Nanobody variants against a leotiomyceta PH domain-containing protein

The target is a PH domain-containing protein from leotiomyceta.

Target sequence: MFYNALIRTHHITSRKKVSALKRAADIHNCFVLLRSGGCPGIMYVEAKDQDAVESWVTVVRKLRYKDFQLATRPGPLHDENQTELRGQKQVPQTKMRDTRAGLSEVETVKEFGSLMEQRGVWKWWRKGMGYVG

Starting nanobody, numbered sequentially along the chain: EVQLVESGGGLVKPGGSLRLSCAASGFTSGSLYDAWFRQAPGKEREFVSKIYVTGDIEYADSVKGRFTISRDNAKNSLYLQMNSLRAEDTAVYYCARAVSRDFKKAYIWGQGTLVTVSS

Here is the predicted structure of the unmutated complex.
Amino acid sequence: MFYNALIRTHHITSRKKVSALKRAADIHNCFVLLRSGGCPGIMYVEAKDQDAVESWVTVVRKLRYKDFQLATRPGPLHDENQTELRGQKQVPQTKMRDTRAGLSEVETVKEFGSLMEQRGVWKWWRKGMGYVG
Amino acid sequence: EVQLVESGGGLVKPGGSLRLSCAASGFTSGSLYDAWFRQAPGKEREFVSKIYVTGDIEYADSVKGRFTISRDNAKNSLYLQMNSLRAEDTAVYYCARAVSRDFKKAYIWGQGTLVTVSS
């Protein structure tokens, strides 16, 4: 069982803060994706343990990002690509989950969305961002 | 890793049409989008069009309304329909896949296919 959370901020621009988040991802064994190319800042965190996700989120809170919002609090990850795509076959290799701990950055919301879709959390992510429709 | 192979380039008169294809083989994780780029002689490689994993599409201003990008997931193929071709469209066209790999953005490139637009 995996767990995830979603955070919004105004921007993610401080290299010092991003380095701290990268170290925290390594320490707590989390996969982290940031949108750091503009407004809003977006953070996605995923881990095998809920405590790991919560610990990483706590690091974000302590860094005092402007307009911090916990858009979706830490909770169970439901892989939409395996449970909600009945009647459609997926290429087996597209269902592999990269479980490596670390931190990636993308510049656009569309790039962020591409990774959310591939990780099976597209609808969850759109709901958390307020893009329902 | 995945390999990309373009086809469909050739010589065409101004106002003509061509359809480029890009076949992908192998598996890719972390895909952000598939794209077409082009490089004219003596110029830097430039963006033409991209299609995100989600289906969202973008075009360079110079090709909007004339070029159409599409993808066939069952055939693992990317296409570029080029209409109303102009001399300035002459270039080597490259298929590309943008990926998030080892926590960094990277491109996987095809070898290119030449399109020549000449009277």
């Amino acid at each position: 069982m995996f767990y995830n959370a979603l955070i919004r901020t105004h921007h993610i621009t401080s290299r010092k803060k991003v380095s701290a988040l990268k170290r925290a991802a390594d320490i707590h064994n989390c996969f982290v994706l940031l949108r750091s190319g503009g407004c809003p800042g977006i953070m996605y965190v995923e881990a095998k343990d809920q405590d790991a996700v919560e610990s990483w989120v706590t690091v974000v809170r302590k860094l005092r990002y402007k307009d911090f919002q916990l858009a979706t609090r830490p909770g169970p990850l439901h892989d939409e690509n395996q449970t909600e795509l009945r009647g459609q076959k997926q290429v087996p290799q597209t269902k592999m989950r990269d479980t490596r701990a670390g931190l990636s950055e993308v510049e656009t919301v569309k790039e962020f969305g591409s990774l959310m879709e591939q990780r099976g959390v597209w609808k969850w992510w759109r709901k958390g961002m307020g893009y329902v429709g | 890793e995945v390999q990309l192979v373009e086809s469909g380039g050739g010589l065409v008169k101004p106002g003509g049409s061509l359809r480029l294809s890009c076949a992908a083989s192998g598996f890719t994780s972390g895909s952000l989008y598939d794209a077409w780029f082009r490089q004219a002689p003596g110029k830097e490689r430039e963006f033409v069009s991209k299609i995100y994993v989600t289906g969202d599409i973008e075009y360079a201003d110079s090709v909007k309304g004339r070029f159409t990008i599409s993808r066939d997931n069952a055939k693992n193929s990317l296409y570029l329909q080029m209409n109303s071709l102009r001399a300035e469209d002459t270039a080597v066209y490259y298929c590309a896949r943008a990926v998030s790999r080892d926590f960094k953005k990277a491109y996987i490139w095809g070898q290119g296919t030449l399109v020549t637009v000449s009277s």

Nothing here has been measured: the structures and all effects on binding are a model's predictions.

1. Q: With the starting nanobody as the reference, what does Y33K in CDR1 do? A: Predicted affinity falls. Binder Y33 rests against target E111, and although lysine could in principle pair with that acid, the mutant cannot be placed reliably on the target. A complementary charge seems not to make up for the ring, and Y33 stays.

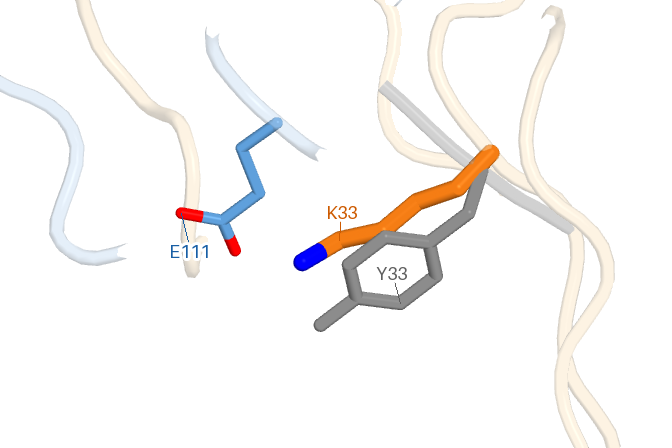
Y33K laid onto the reference pose beside target E111, with the old side chain gray, the new one orange and the target blue. In every panel, a dashed line is a polar contact in that particular model; a bond that most other predictions lack is treated as absent in the text.

2. Q: How does D102Y in CDR3 fare? A: The mutant is expected to be a weaker binder. Binder D102 forms a salt bridge with target R100, which a bulky, neutral tyrosine cannot reproduce. Either the lost charge or the added size could be responsible, as the mutant's placement is too uncertain to tell. The reference is unchanged.

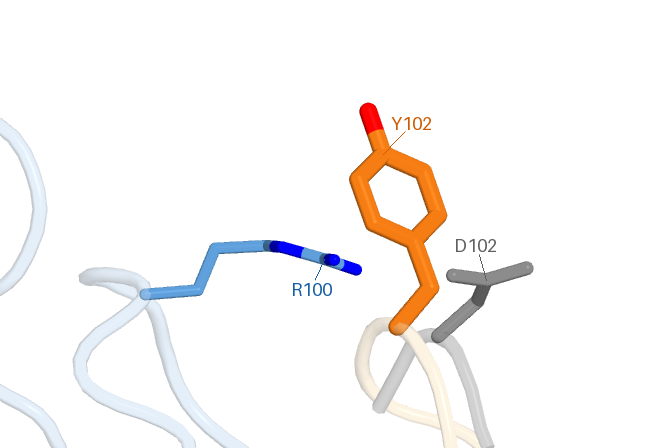
The D102Y swap next to target R100.

3. Q: What follows from F27S/D56E, in CDR1 and CDR2? A: Predicted affinity holds about level, and neither swap is kept. Binder F27 touches target M96, whereas serine finds no lasting partner. Binder E56 lies against target K110 just as the shorter aspartate does, and binder T28 gains a backbone hydrogen bond to target Q118. The phenylalanine contact may be minor, or its loss may be offset.

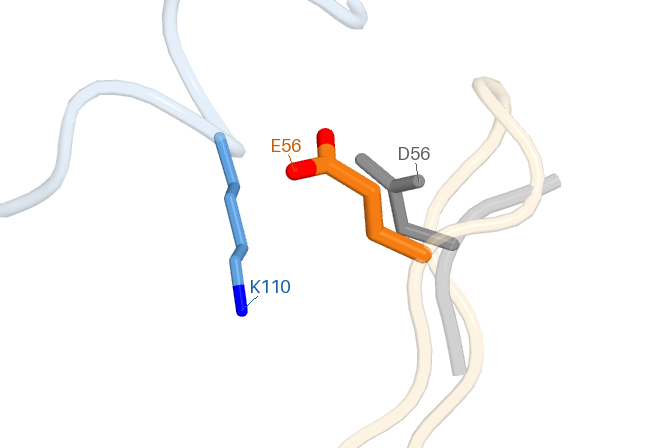
The D56E swap beside target K110.

4. Q: What is the effect of S31Y/L32D in CDR1? A: The pair is predicted to destabilize the complex and is set aside. In the reference, the backbones of binder S31 and L32 hydrogen-bond to target Q118 and S114 respectively, and the leucine meets target L115. The mutant has no dependable binding geometry. An acid beside that hydrophobic residue is plausibly costly, but the tyrosine could also contribute.

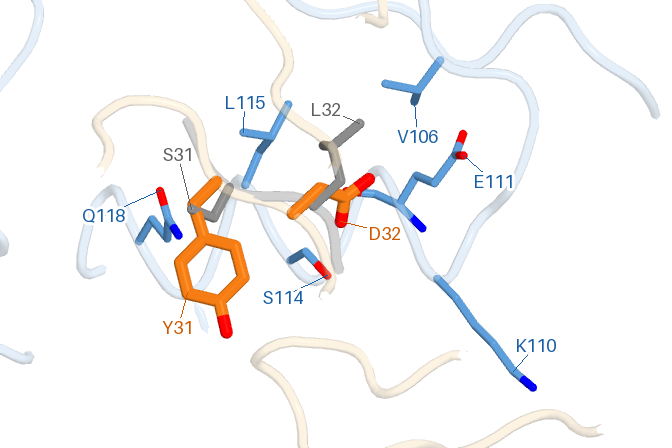
S31Y/L32D laid onto the reference pose, among target residues including S114, L115 and Q118.

5. Q: What happens when F103Y adds a hydroxyl in CDR3? A: The mutant comes out behind in the prediction. Binder F103 lies against target F31 and the target stretch from R100 to S104. A hydroxyl needs both room and a hydrogen-bond partner, and this spot may lack one or the other, though the model gives no trustworthy arrangement to check. The reference stands.

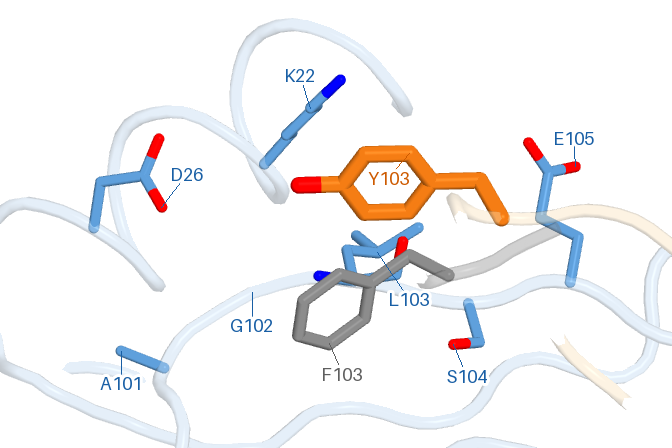
F103Y laid onto the reference pose, with target K22, D26 and A101 through E105.

6. Q: And when Y52F removes a hydroxyl in CDR2? A: The swap is expected to reduce affinity, so Y52 stays. Binder Y52 sits against target K110 and E111. Its polar tip may suit those charged surroundings, but it shows no specific hydrogen bond to the target, and the mutant's position is unresolved. The contacts do not fully explain this result.

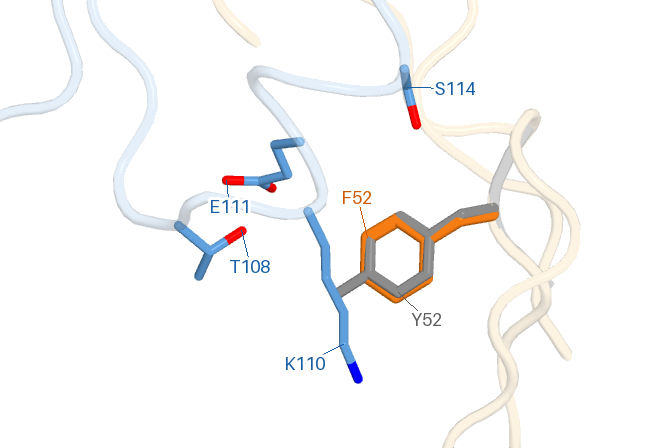
Y52F with target T108, K110, E111 and S114.

7. Q: How does T54Y/S100I, in CDR2 and CDR3, compare with the reference? A: Predicted affinity rises sharply, and this mutant becomes the reference. Binder T54 touches only target W122, while Y54 also lies along target K110, G113, S114 and E117 and hydrogen-bonds to the K110 backbone. Since G113 has no side chain, it probably leaves room on the helix for a flat ring. Binder S100 rests on target L115, whereas I100 only grazes that residue and target S104 through V106. Binder D56 loses contact with target K110, and binder F103 with target F31. The contacts point toward the tyrosine, but neither swap is tested alone.

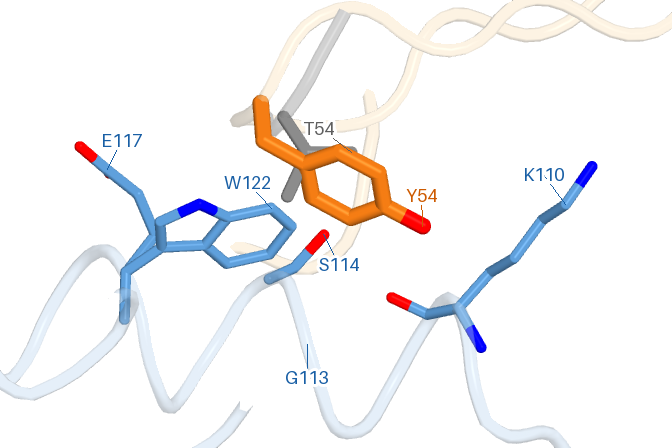
T54Y with target K110, G113, S114, E117 and W122.

8. Q: What does Y54L/E58W do in CDR2? A: The mutant is expected to be a much weaker binder, and the reference holds. Leucine lacks the ring and hydroxyl that binder Y54 sets against the target helix, and tryptophan cannot replace the salt bridge from binder E58 to target K110. No reliable bound arrangement emerges. Both swaps remove polar links to K110, a plausible cause, but their shares cannot be separated.

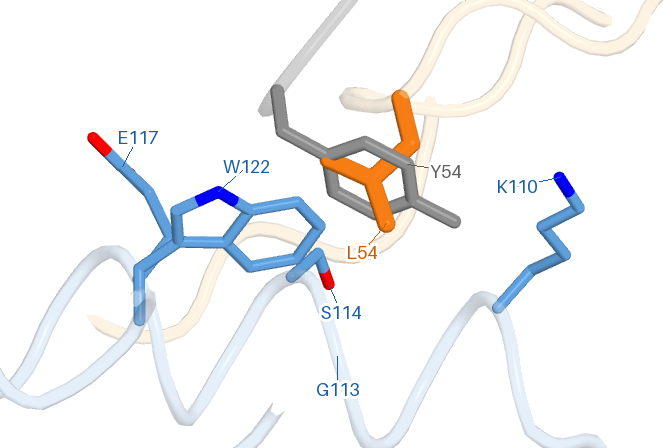
Y54L beside target K110, G113, S114, E117 and W122.

9. Q: What is the result of F103G in CDR3? A: The swap is predicted to stabilize the complex and joins the reference. The ring of binder F103 contacts target A101, G102 and L103, while G103 instead makes a backbone-to-backbone hydrogen bond with target E105. Binder I100 also settles against target V106. Glycine probably lets the loop approach this strand in a way that neither phenylalanine nor tyrosine allows. That apparently outweighs the losses: binder F27 leaves target M96, binder V53 loses a backbone hydrogen bond to target S114, and binder D102 gives up its salt bridge with target R100.

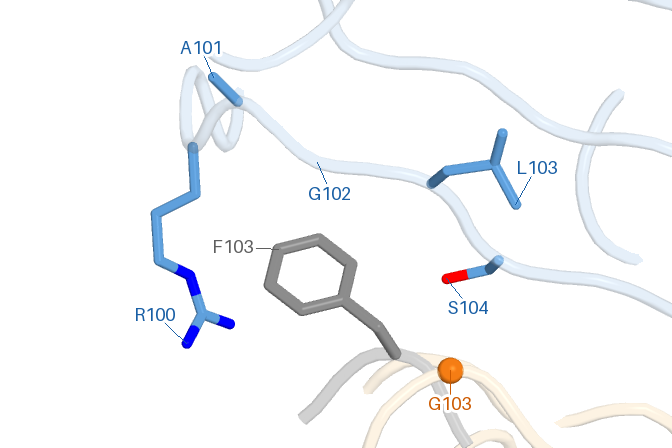
F103G alongside target R100 through S104.

10. Q: How does S29R/K104V, in CDR1 and CDR3, turn out? A: It comes out about even in the prediction and is not carried forward. Binder S29 only brushes target Q118, whereas R29 forms a salt bridge with target D98 but also lies against the like-charged target R100. At binder position 104, valine removes a positive charge near target R15 and lightly touches target E105. The gains and costs may cancel, or all may be small.

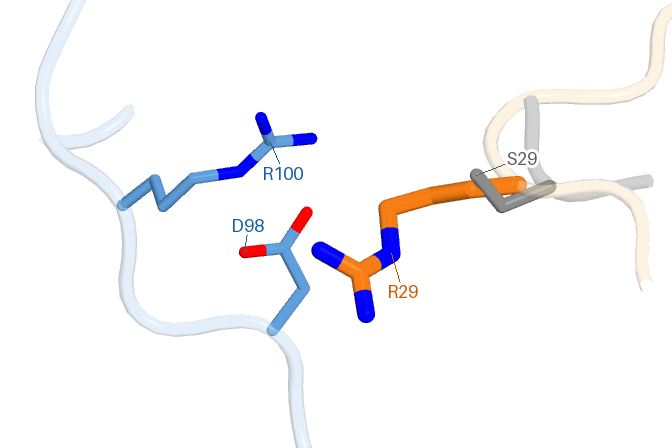
S29R with target D98 and R100.

11. Q: What does K105Q in CDR3 do? A: Predicted affinity falls, and the lysine is retained. Binder K105 forms a salt bridge with target E111, while glutamine makes only glancing contact with target E105 and E111. Glutamine is polar but neutral, which suggests that this acidic patch rewards a positive charge.

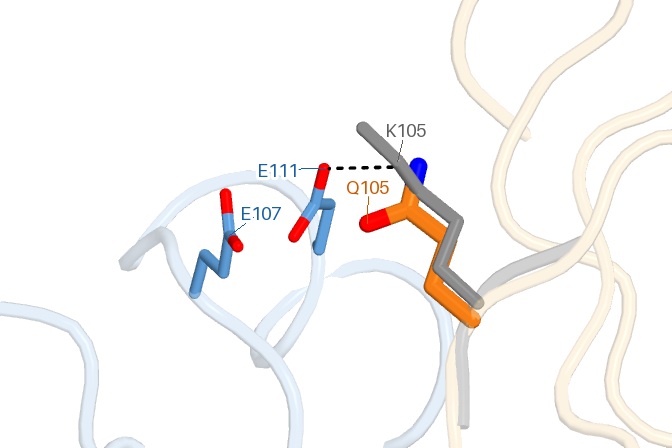
K105Q near target E107 and E111.

12. Q: How does Y33N in CDR1 fare? A: It comes out far behind in the prediction and is dropped. Binder Y33 leans on target E111, but the shorter asparagine keeps no consistent contact with the target. The penalty is large for so modest a contact, so the ring may also support the shape of the binder's own loops.

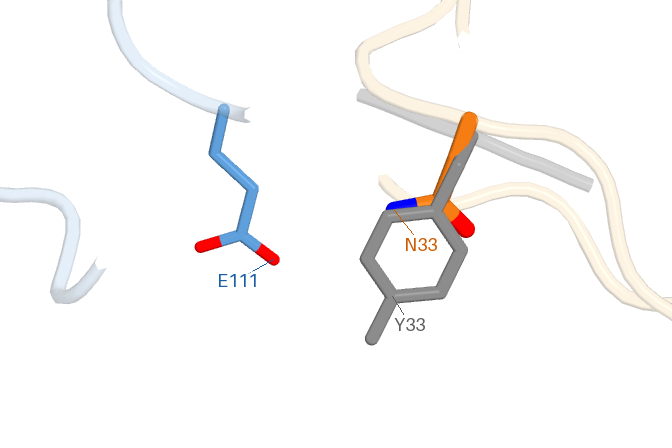
Y33N beside target E111.

13. Q: What follows from S29F/Y33K in CDR1? A: The pair is expected to reduce affinity greatly, leaving the reference as it is. Binder position 29 trades a faint touch on target Q118 for contact with target R97 and D98, and binder K33 replaces the ring's contact on target E111 with a salt bridge. Binder V53 regains its backbone bond to target S114, but binder Y54 loses its hydrogen bond to target K110. Since Y33K alone also lowers predicted affinity in mutant 1, the missing ring is a likely contributor. A new salt bridge does not guarantee a gain.

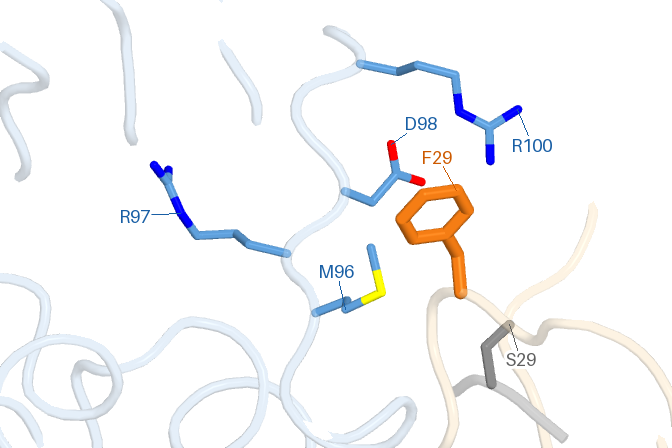
S29F with target M96, R97, D98 and R100.

14. Q: What is the effect of K105H in CDR3? A: It is predicted to destabilize the complex severely, so K105 stays. The salt bridge from binder K105 to target E111 dwindles to a marginal contact, although binder V53 recovers its backbone bond to target S114. Histidine is shorter than lysine and mostly uncharged at neutral pH. Together with K105Q, this suggests a need for positive charge on a long, flexible side chain.

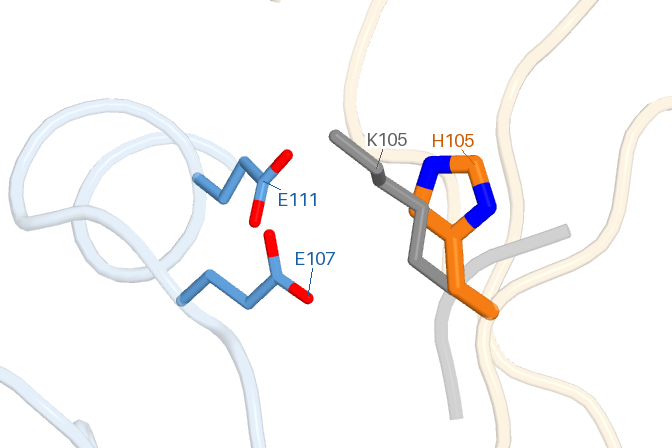
K105H near target E107 and E111.

15. Q: What happens with Y33F in CDR1? A: Predicted affinity is essentially unchanged, and the reference keeps its tyrosine. Binder F33 touches target E111 more lightly than Y33 does, and binder V53 gains the backbone bond to target S114. Set beside the lysine and asparagine mutants, this implies that the aromatic ring matters here and the hydroxyl is dispensable.

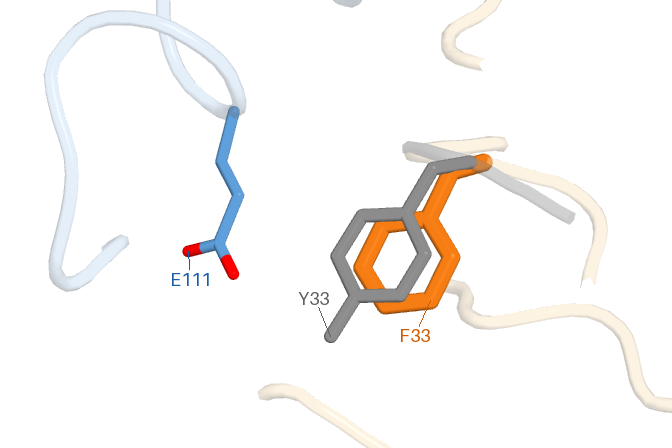
Y33F beside target E111.

16. Q: How does G30R in CDR1 compare with the reference? A: It is expected to enhance affinity greatly, and the mutant becomes the reference. Binder G30 offers only a backbone hydrogen bond to target Q118. Arginine keeps that bond, lies against target F31 and R100, forms a salt bridge with target D98 and hydrogen-bonds to the target R100 backbone. Nearby, binder T28 gains a backbone bond to target Q118 and binder S29 touches and hydrogen-bonds to target D98, while binder I100 eases away from target V106. Arginine combines a long stem for packing with a charged, hydrogen-bonding tip, and these benefits appear to outweigh the nearby positive charges of target R100 and R119.

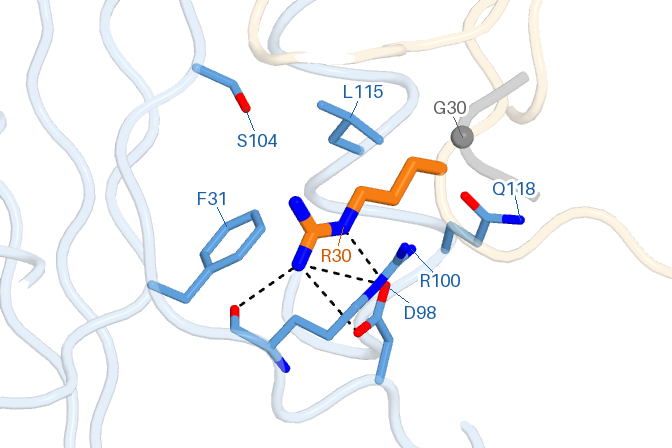
G30R among target F31, D98, R100, S104, L115 and Q118.

17. Q: What does Y54W in CDR2 do? A: The mutant is expected to bind about as well as the reference and is not adopted. Like binder Y54, tryptophan covers target K110, G113, S114, E117 and W122 and hydrogen-bonds to the K110 backbone. Binder D56 gains a salt bridge with target K110, without evident net benefit. Either aromatic side chain with a hydrogen-bond donor seems to suit this surface.

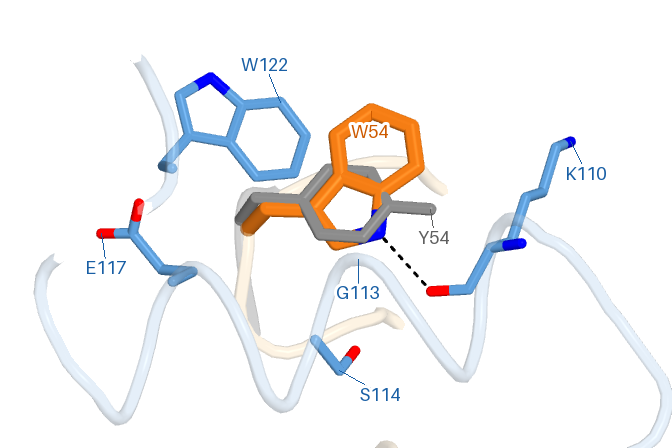
Y54W with target K110, G113, S114, E117 and W122.

18. Q: What is the result of R30G/I100L, in CDR1 and CDR3? A: Predicted affinity falls steeply, and the reference stands. The links from binder R30 to target F31, D98, R100 and Q118 vanish, leaving a glycine that just skims target L115. Binder T28 loses its bond to target Q118, and binder S29 its hold on target D98. Binder L100 sits more snugly against target S104 and L115 than isoleucine does. Given mutant 16, losing the arginine is the likely cause, and the leucine's own effect remains unknown.

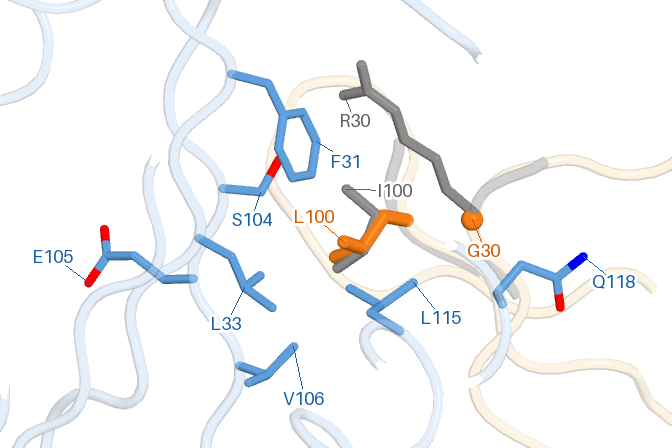
R30G/I100L with target residues including F31, S104, V106, L115 and Q118.

The best design overall is mutant 16, which carries G30R/T54Y/S100I/F103G and is expected to be a much stronger binder than the starting nanobody. Its interface is modelled with confidence.

Final sequence: EVQLVESGGGLVKPGGSLRLSCAASGFTSRSLYDAWFRQAPGKEREFVSKIYVYGDIEYADSVKGRFTISRDNAKNSLYLQMNSLRAEDTAVYYCARAVIRDGKKAYIWGQGTLVTVSS

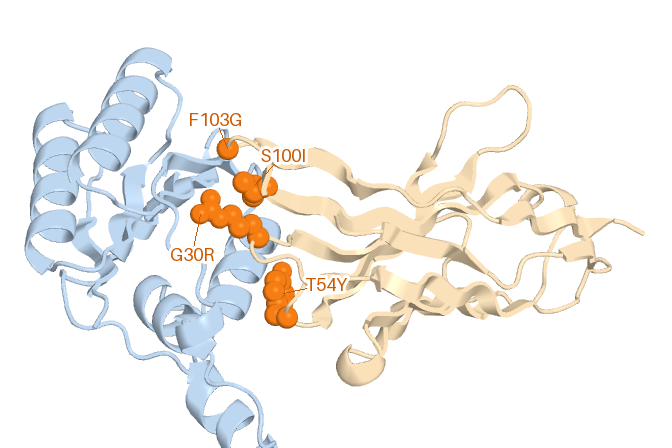
The whole final complex, with the target pale blue, the binder pale orange and the side chains that differ from the start as orange spheres.

The predictions favor a binder that covers the target helix from K110 to Q118 and reaches the neighboring loop and strand. In CDR1, they favor arginine at position 30, which engages target F31, D98 and R100. Around it, the binder's backbone hydrogen-bonds to target Q118 and S114, and binder L32 supplies hydrophobic contact with target V106 and L115. Binder position 33 prefers an aromatic ring, although it is not a prominent contact in the final complex.

In CDR2, the predictions favor tyrosine at 52 and tyrosine or tryptophan at 54, with binder E58 retained opposite target K110. In CDR3, they favor glycine at 103, whose backbone pairs with target E105, and lysine at 105 for the salt bridge with target E111. The separate value of binder I100 is unresolved.

The binder swaps to avoid, on these predictions, are those that remove the ring at 33, the hydroxyl at 52, the charge at 105 or the arginine at 30. S31Y/L32D and Y54L/E58W are disfavored as pairs, as are D102Y and F103Y in the starting design.